# Designing a minibinder for an RNA pyrophosphohydrolase

The target is RNA pyrophosphohydrolase from Acuticoccus, possibly a single domain of it: MDLLAASPRKGYRLCVGIALFASDGQIFMGKRASRGVVPSYSWQMPQGGIDPGEDPLDAARRELYEETSVRSIEPLGEVDGWLHYDLPKDVASWRGRFKGQAQRWFAFRFVGDDSEINVTEPPEGHSVEFSRWKWEALADVPGLVVPFKRDVYEYVADAFAPLAEPEVLRSAQRRAI

The starting binder is a 79-residue miniprotein: DEEEEEFEEWAQNPRFMDALDSLIEDLPDDAYENRDGKGSRRAFRRQLEEAIRELARRFGITSPERREVLRRFVRAFFQ

All structures and binding changes here are computational predictions, not experimental observations.

## 1. Asp18Trp

Is the Asp18Trp binder expected to keep, gain or lose binding? It is likely to lose a great deal.

Asp18, in the binder's second helix, forms a salt bridge with target Arg13, lies against Gly48 and hydrogen-bonds to the backbone of Gly49. With tryptophan, no reliable complex emerges. A bulky, uncharged ring probably cannot replace a small carboxylate so close to the target's backbone.

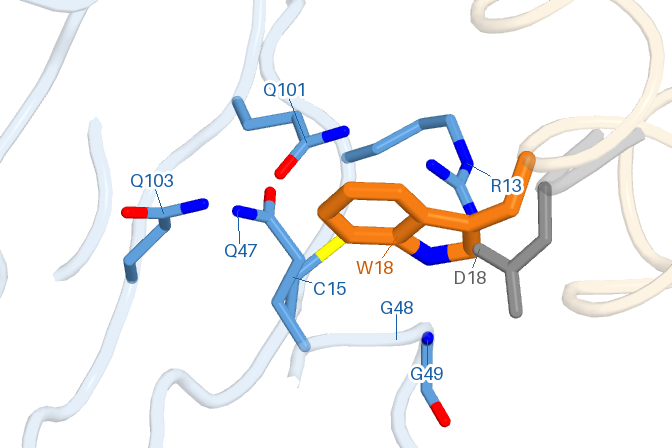
Asp18Trp, laid onto the earlier design's pose near target Arg13, Gly48 and Gly49, with the old side chain gray, the new one orange and target residues blue. The close-ups each come from a single predicted structure, whose polar contacts are dashed; the discussion ignores those that don't recur across predictions.

## 2. Glu8Tyr, Glu54Met and Phe77Tyr

Suppose Glu8Tyr, Glu54Met and Phe77Tyr enter the starting binder together: what happens to binding? It probably weakens.

Glu8 in the first helix and Glu54 in the third give up salt bridges with target Arg97 and Arg35, leaving only packing contacts. In the fourth helix, Tyr77 keeps a backbone hydrogen bond to target Ala92 but loses the phenylalanine's packing against Trp94 and Phe98. Any of these losses could contribute.

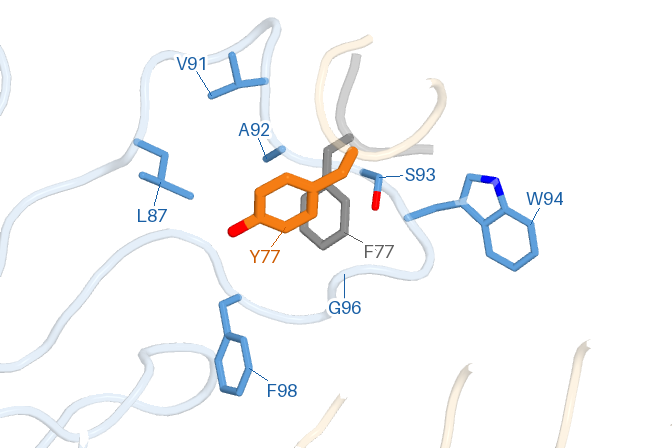
Phe77Tyr beside target Ala92, Trp94 and Phe98.

## 3. Pro14Ser and Asp18Glu

In which direction do Pro14Ser and Asp18Glu shift predicted affinity? Sharply downward.

Pro14, early in the second helix, rests on target Gly49, and this candidate has no dependable pose. Glutamate preserves the charge at position 18, so its extra length may misplace the carboxylate, though the serine could also be responsible.

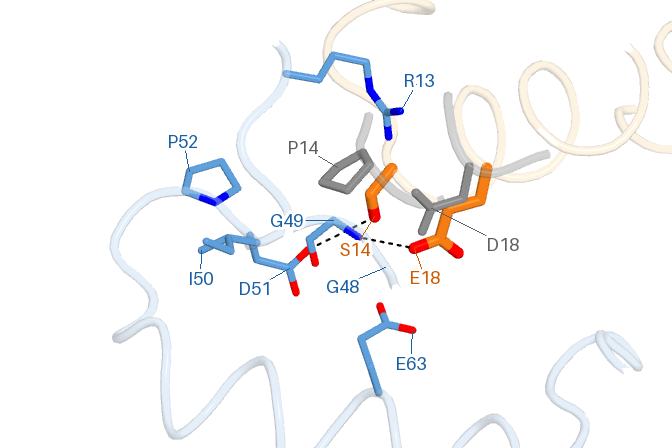
Pro14Ser and Asp18Glu near target Arg13, Gly48 and Gly49.

## 4. Arg15Lys

How does Arg15Lys look for binding? Unremarkable, with predicted binding about unchanged.

Binder Arg15 pairs with target Asp51 and Glu66, while lysine pairs with Glu63 and Glu66. Both sit near the like-charged Arg62. Either positive side chain seems to suit this mostly acidic patch, and the starting design remains the best so far.

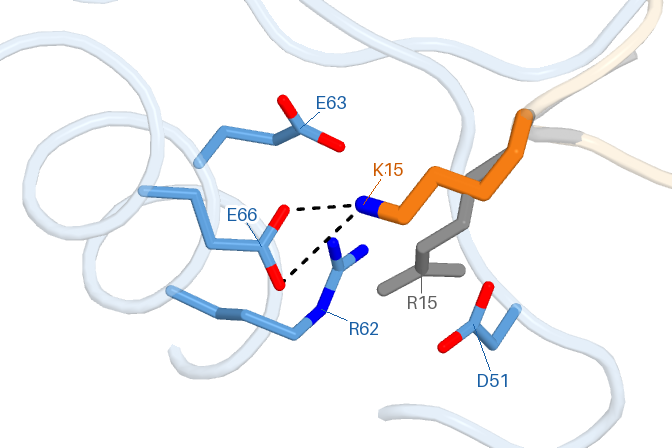
Arg15Lys among target Asp51, Arg62, Glu63 and Glu66.

## 5. Pro14Thr, Glu25Asp and Asp29Met

Are Pro14Thr, Glu25Asp and Asp29Met together beneficial, detrimental or neutral? Beneficial, the model predicts.

All lie in the second helix. Thr14 hydrogen-bonds to target Asp51 and, through a backbone bond, to Arg13. The shorter Asp25 keeps the salt bridge with target Lys149 but loses the one with Arg32 and the contact with Phe148. Asp29 only grazes the target, whereas Met29 reaches the nonpolar Pro88 and Phe148. The new bonds and packing plausibly outweigh the losses, and all three substitutions carry forward.

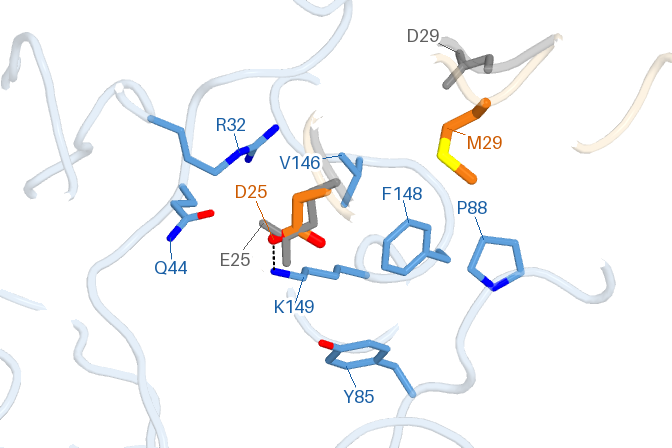
Glu25Asp and Asp29Met near target Arg32, Pro88, Phe148 and Lys149.

## 6. Tyr32Leu and Gln47Tyr

With Tyr32Leu and Gln47Tyr, should the best design so far keep, gain or lose binding? It is likely to keep it.

At binder position 32, leucine trades tyrosine's contacts with target Asp90 and Val91 for one with Pro88. Tyr47, in the third helix, leans on target Val37 just as glutamine does. The exchange looks even, and neither substitution is kept.

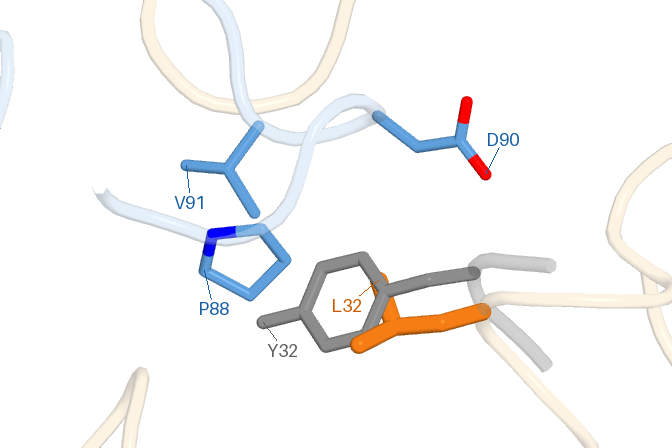
Tyr32Leu beside target Pro88, Asp90 and Val91.

## 7. Tyr32Arg and Arg58Met

What would happen to binding if Tyr32Arg and Arg58Met were introduced? Probably very little.

The binder's new Arg32 only brushes target Asp90 and Val91, forming no salt bridge. Position 58, in the third helix, hardly reaches the target with either side chain. New packing by binder Ile24 on target Leu87 and Val91 may offset the losses, which include Met29's contact with target Phe148. The pair is set aside.

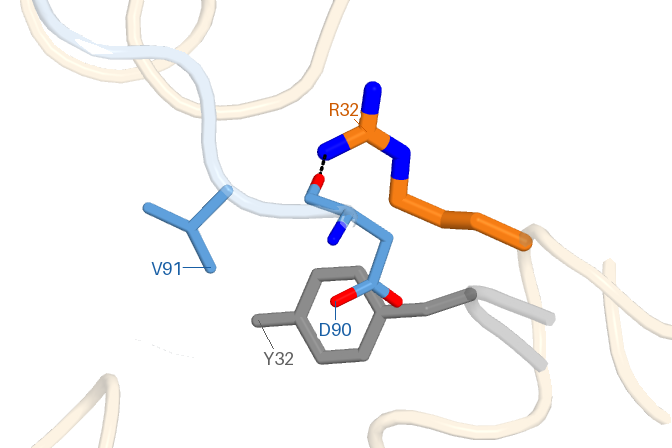
Tyr32Arg near target Asp90 and Val91, with the old binder laid onto the new pose.

## 8. Asp18Tyr and Glu33Leu

Which way do Asp18Tyr and Glu33Leu move affinity? It likely drops steeply.

No credible complex is found. Binder Glu33 has only a glancing contact with target Asp90, so suspicion falls on position 18, where another aromatic ring removes the carboxylate that pairs with target Arg13.

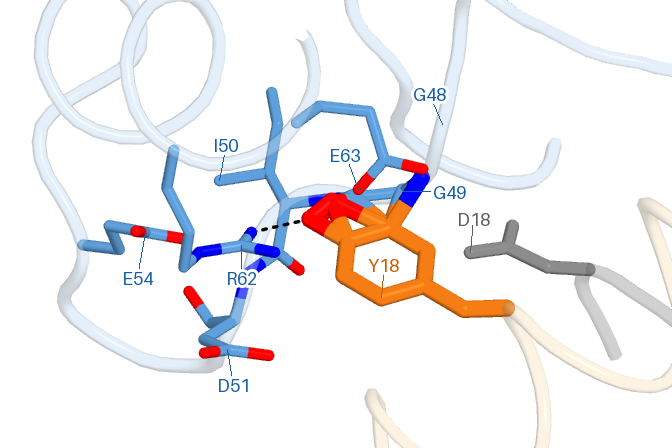
Asp18Tyr near target Gly48, Gly49 and Glu63.

## 9. Glu8Lys, Arg15Asn and Phe78Ala

How do Glu8Lys, Arg15Asn and Phe78Ala look for binding? Very poor; predicted binding deteriorates greatly.

The model cannot place this binder with confidence. Lys8 reverses a charge that pairs with target Arg97, Asn15 cannot form salt bridges with Asp51 and Glu66, and Ala78, near the binder's end, lacks the ring that covers Val91. Their individual effects cannot be separated.

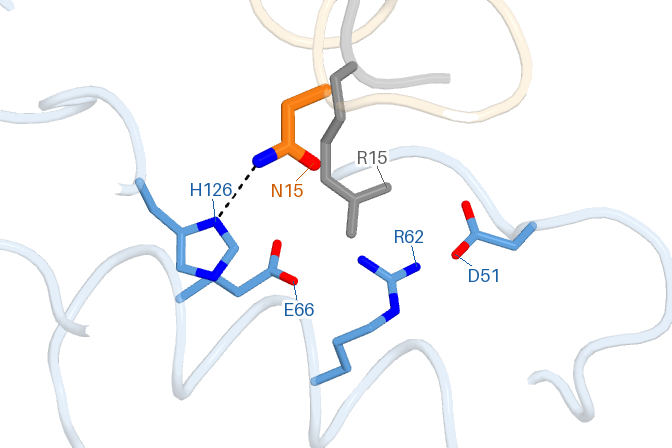
Arg15Asn near target Asp51, Arg62 and Glu66.

## 10. Ser22Pro and Phe73Glu

Which label fits Ser22Pro with Phe73Glu: beneficial, detrimental or neutral? Strongly detrimental, by prediction.

Pro22 loses serine's hydrogen bond to target Glu129 and, lacking a backbone NH, may distort the second helix. In the fourth helix, Glu73 gains a salt bridge with target Arg95 but surrenders aromatic packing on Trp94. Binder Phe77 also leaves target Phe98. The new charge pair apparently cannot compensate.

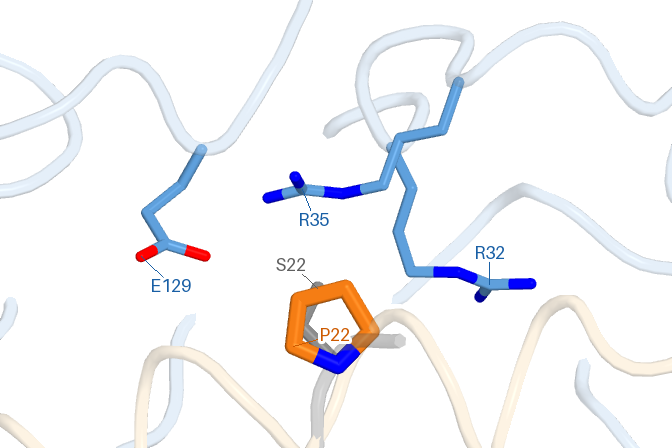
Ser22Pro near target Arg32, Arg35 and Glu129.

## 11. Pro28Ile and Phe77Tyr

Is a candidate with Pro28Ile and Phe77Tyr expected to keep, gain or lose binding? It is likely to gain.

Binder Pro28 makes no lasting contact, while isoleucine packs against target Pro88, Val91 and Phe148, a natural setting for a branched hydrocarbon. Tyr77 shifts from target Trp94 and Phe98 to Leu87, Val91, Ala92 and Ser93. Since Phe77Tyr also appears in the weaker second candidate, its own worth is uncertain. Both substitutions carry forward.

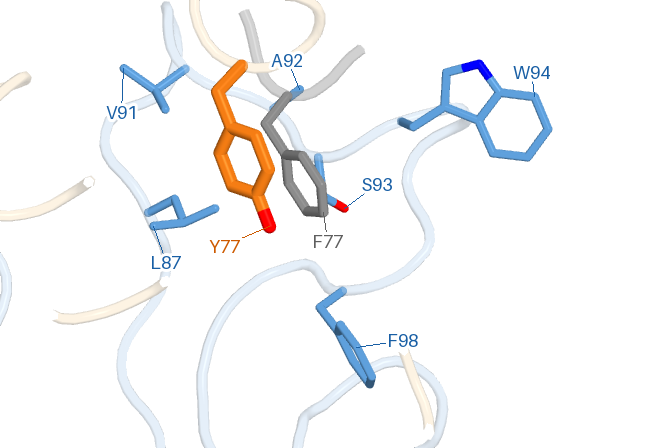
Phe77Tyr among target Leu87, Val91, Ala92, Ser93, Trp94 and Phe98.

## 12. Asp30Ile

Suppose Asp30Ile is added: what happens to binding? It likely improves.

In the second helix, Asp30 skims target Val37 and Pro39, and isoleucine skims only Pro39. Binder Tyr32 gains packing on target Pro88, but the contacts do not really explain the improvement. Removing a charge beside nonpolar residues may help. Ile30 joins the best design so far.

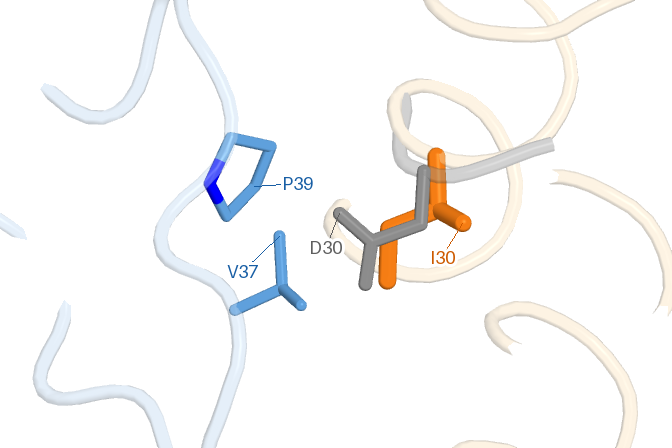
Asp30Ile beside target Val37 and Pro39.

## 13. Glu50Tyr

In which direction does Glu50Tyr shift affinity? Neither; it likely stays about the same.

Both side chains at this third-helix position make only slight contact with target Arg35, suggesting a peripheral site. Binder Arg58 loses a hydrogen bond to target Ser127 at no evident cost. Glu50 stays.

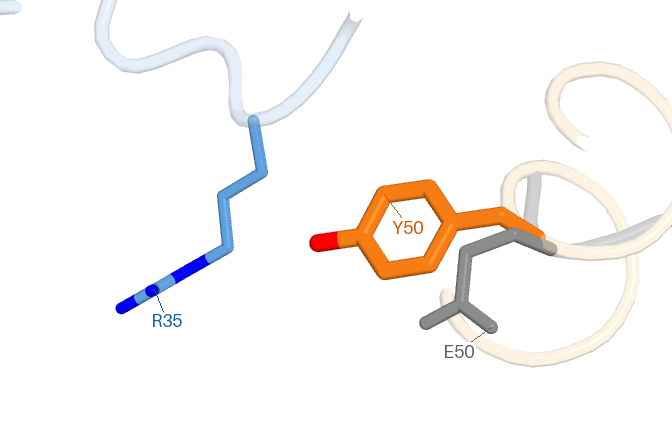
Glu50Tyr beside target Arg35.

## 14. Glu8Asp, Tyr32Leu and Ala76Glu

How do Glu8Asp, Tyr32Leu and Ala76Glu look for binding? Much like the best design so far, with little predicted change.

Asp8 preserves the salt bridge with target Arg97. Leu32 still packs on target Pro88 and Val91, though it loses tyrosine's hydrogen bond to Asp90. Position 76 keeps its backbone hydrogen bonds with target Ser93 and Gly96. Most interactions survive, which may explain the tie, and none of the three is kept.

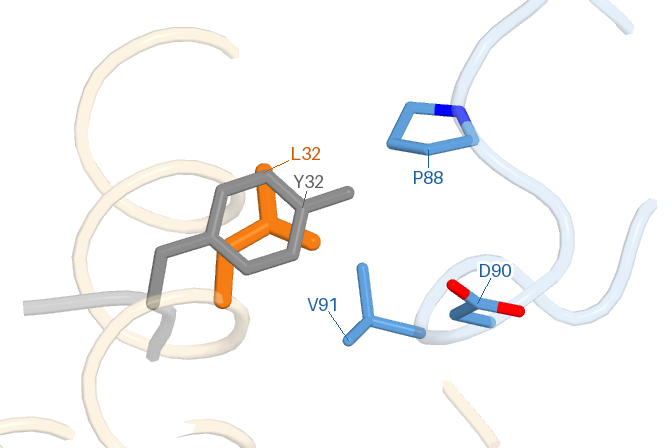
Tyr32Leu near target Pro88, Asp90 and Val91.

## 15. Glu54Thr and Tyr77Val

Are Glu54Thr and Tyr77Val beneficial, detrimental or neutral? The prediction is detrimental.

Short, uncharged Thr54 loses the salt bridge and packing with target Arg35. Tyr77, by now lying against target Leu87 and Gly96, hydrogen-bonds to the backbone of Phe98. Valine gives these up, although it touches Trp94 and makes backbone bonds with Ala92 and Ser93. Either shortened side chain could be at fault, and both are dropped.

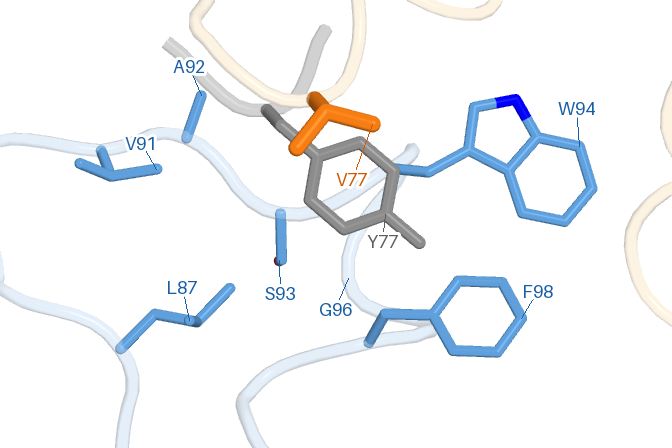
Tyr77Val among target Leu87, Trp94, Gly96 and Phe98.

## 16. Met29Leu

Should the Met29Leu binder keep, gain or lose binding? It is likely to lose some.

Binder Met29 spans target Pro39, Tyr41, Val146 and Pro147, while leucine retains only Tyr41 and Val146. Binder Glu54 also loses its salt bridge with target Arg35. Both side chains are hydrophobic, so methionine's reach and flexibility probably make the difference.

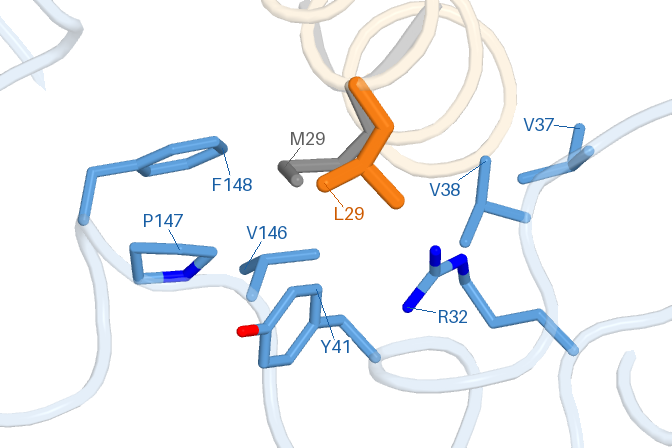
Met29Leu near target Tyr41, Val146 and Pro147.

## What the predictions favor

The best design overall is candidate 12, with Pro14Thr, Glu25Asp, Pro28Ile, Asp29Met, Asp30Ile and Phe77Tyr. It has a confidently modelled interface and is predicted to bind far better than the starting design.

Its sequence is: DEEEEEFEEWAQNTRFMDALDSLIDDLIMIAYENRDGKGSRRAFRRQLEEAIRELARRFGITSPERREVLRRFVRAYFQ

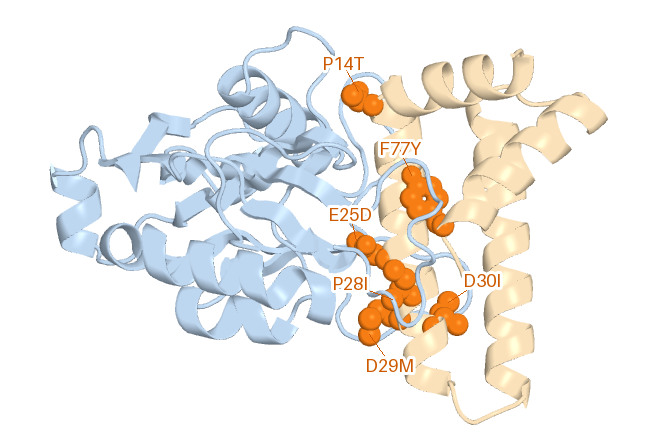
The final complex, with the target pale blue, the binder pale orange and the side chains that differ from the start shown as orange spheres.

The predictions favor a second helix that is polar at one end and hydrophobic at the other. Binder Asp18 and Asp21 pair with target Arg13, Asp25 with Lys149, and Asp26 with Arg32. Thr14 offers a hydroxyl to target Asp51, and position 15 accepts either arginine or lysine. Further along, branched Ile28 packs on target Pro88 and Phe148, and long, flexible Met29 covers Pro39, Tyr41, Val146 and Pro147. Isoleucine is preferred to aspartate at position 30.

Elsewhere, the favored designs keep acids at binder positions 8 and 54, facing target Arg97 and Arg35, and aromatic rings at 73, 77 and 78, along the target's loop from Leu87 to Phe98. Binder positions 32, 47, 50, 58 and 76 appear tolerant.

Above all, the predictions argue against replacing Asp18, since every candidate that does so loses its pose. They also disfavor leucine at 29. Proline at 22, removing the charges at 8, 15 or 54, and giving up the C-terminal rings all look risky, although that evidence comes only from combined substitutions.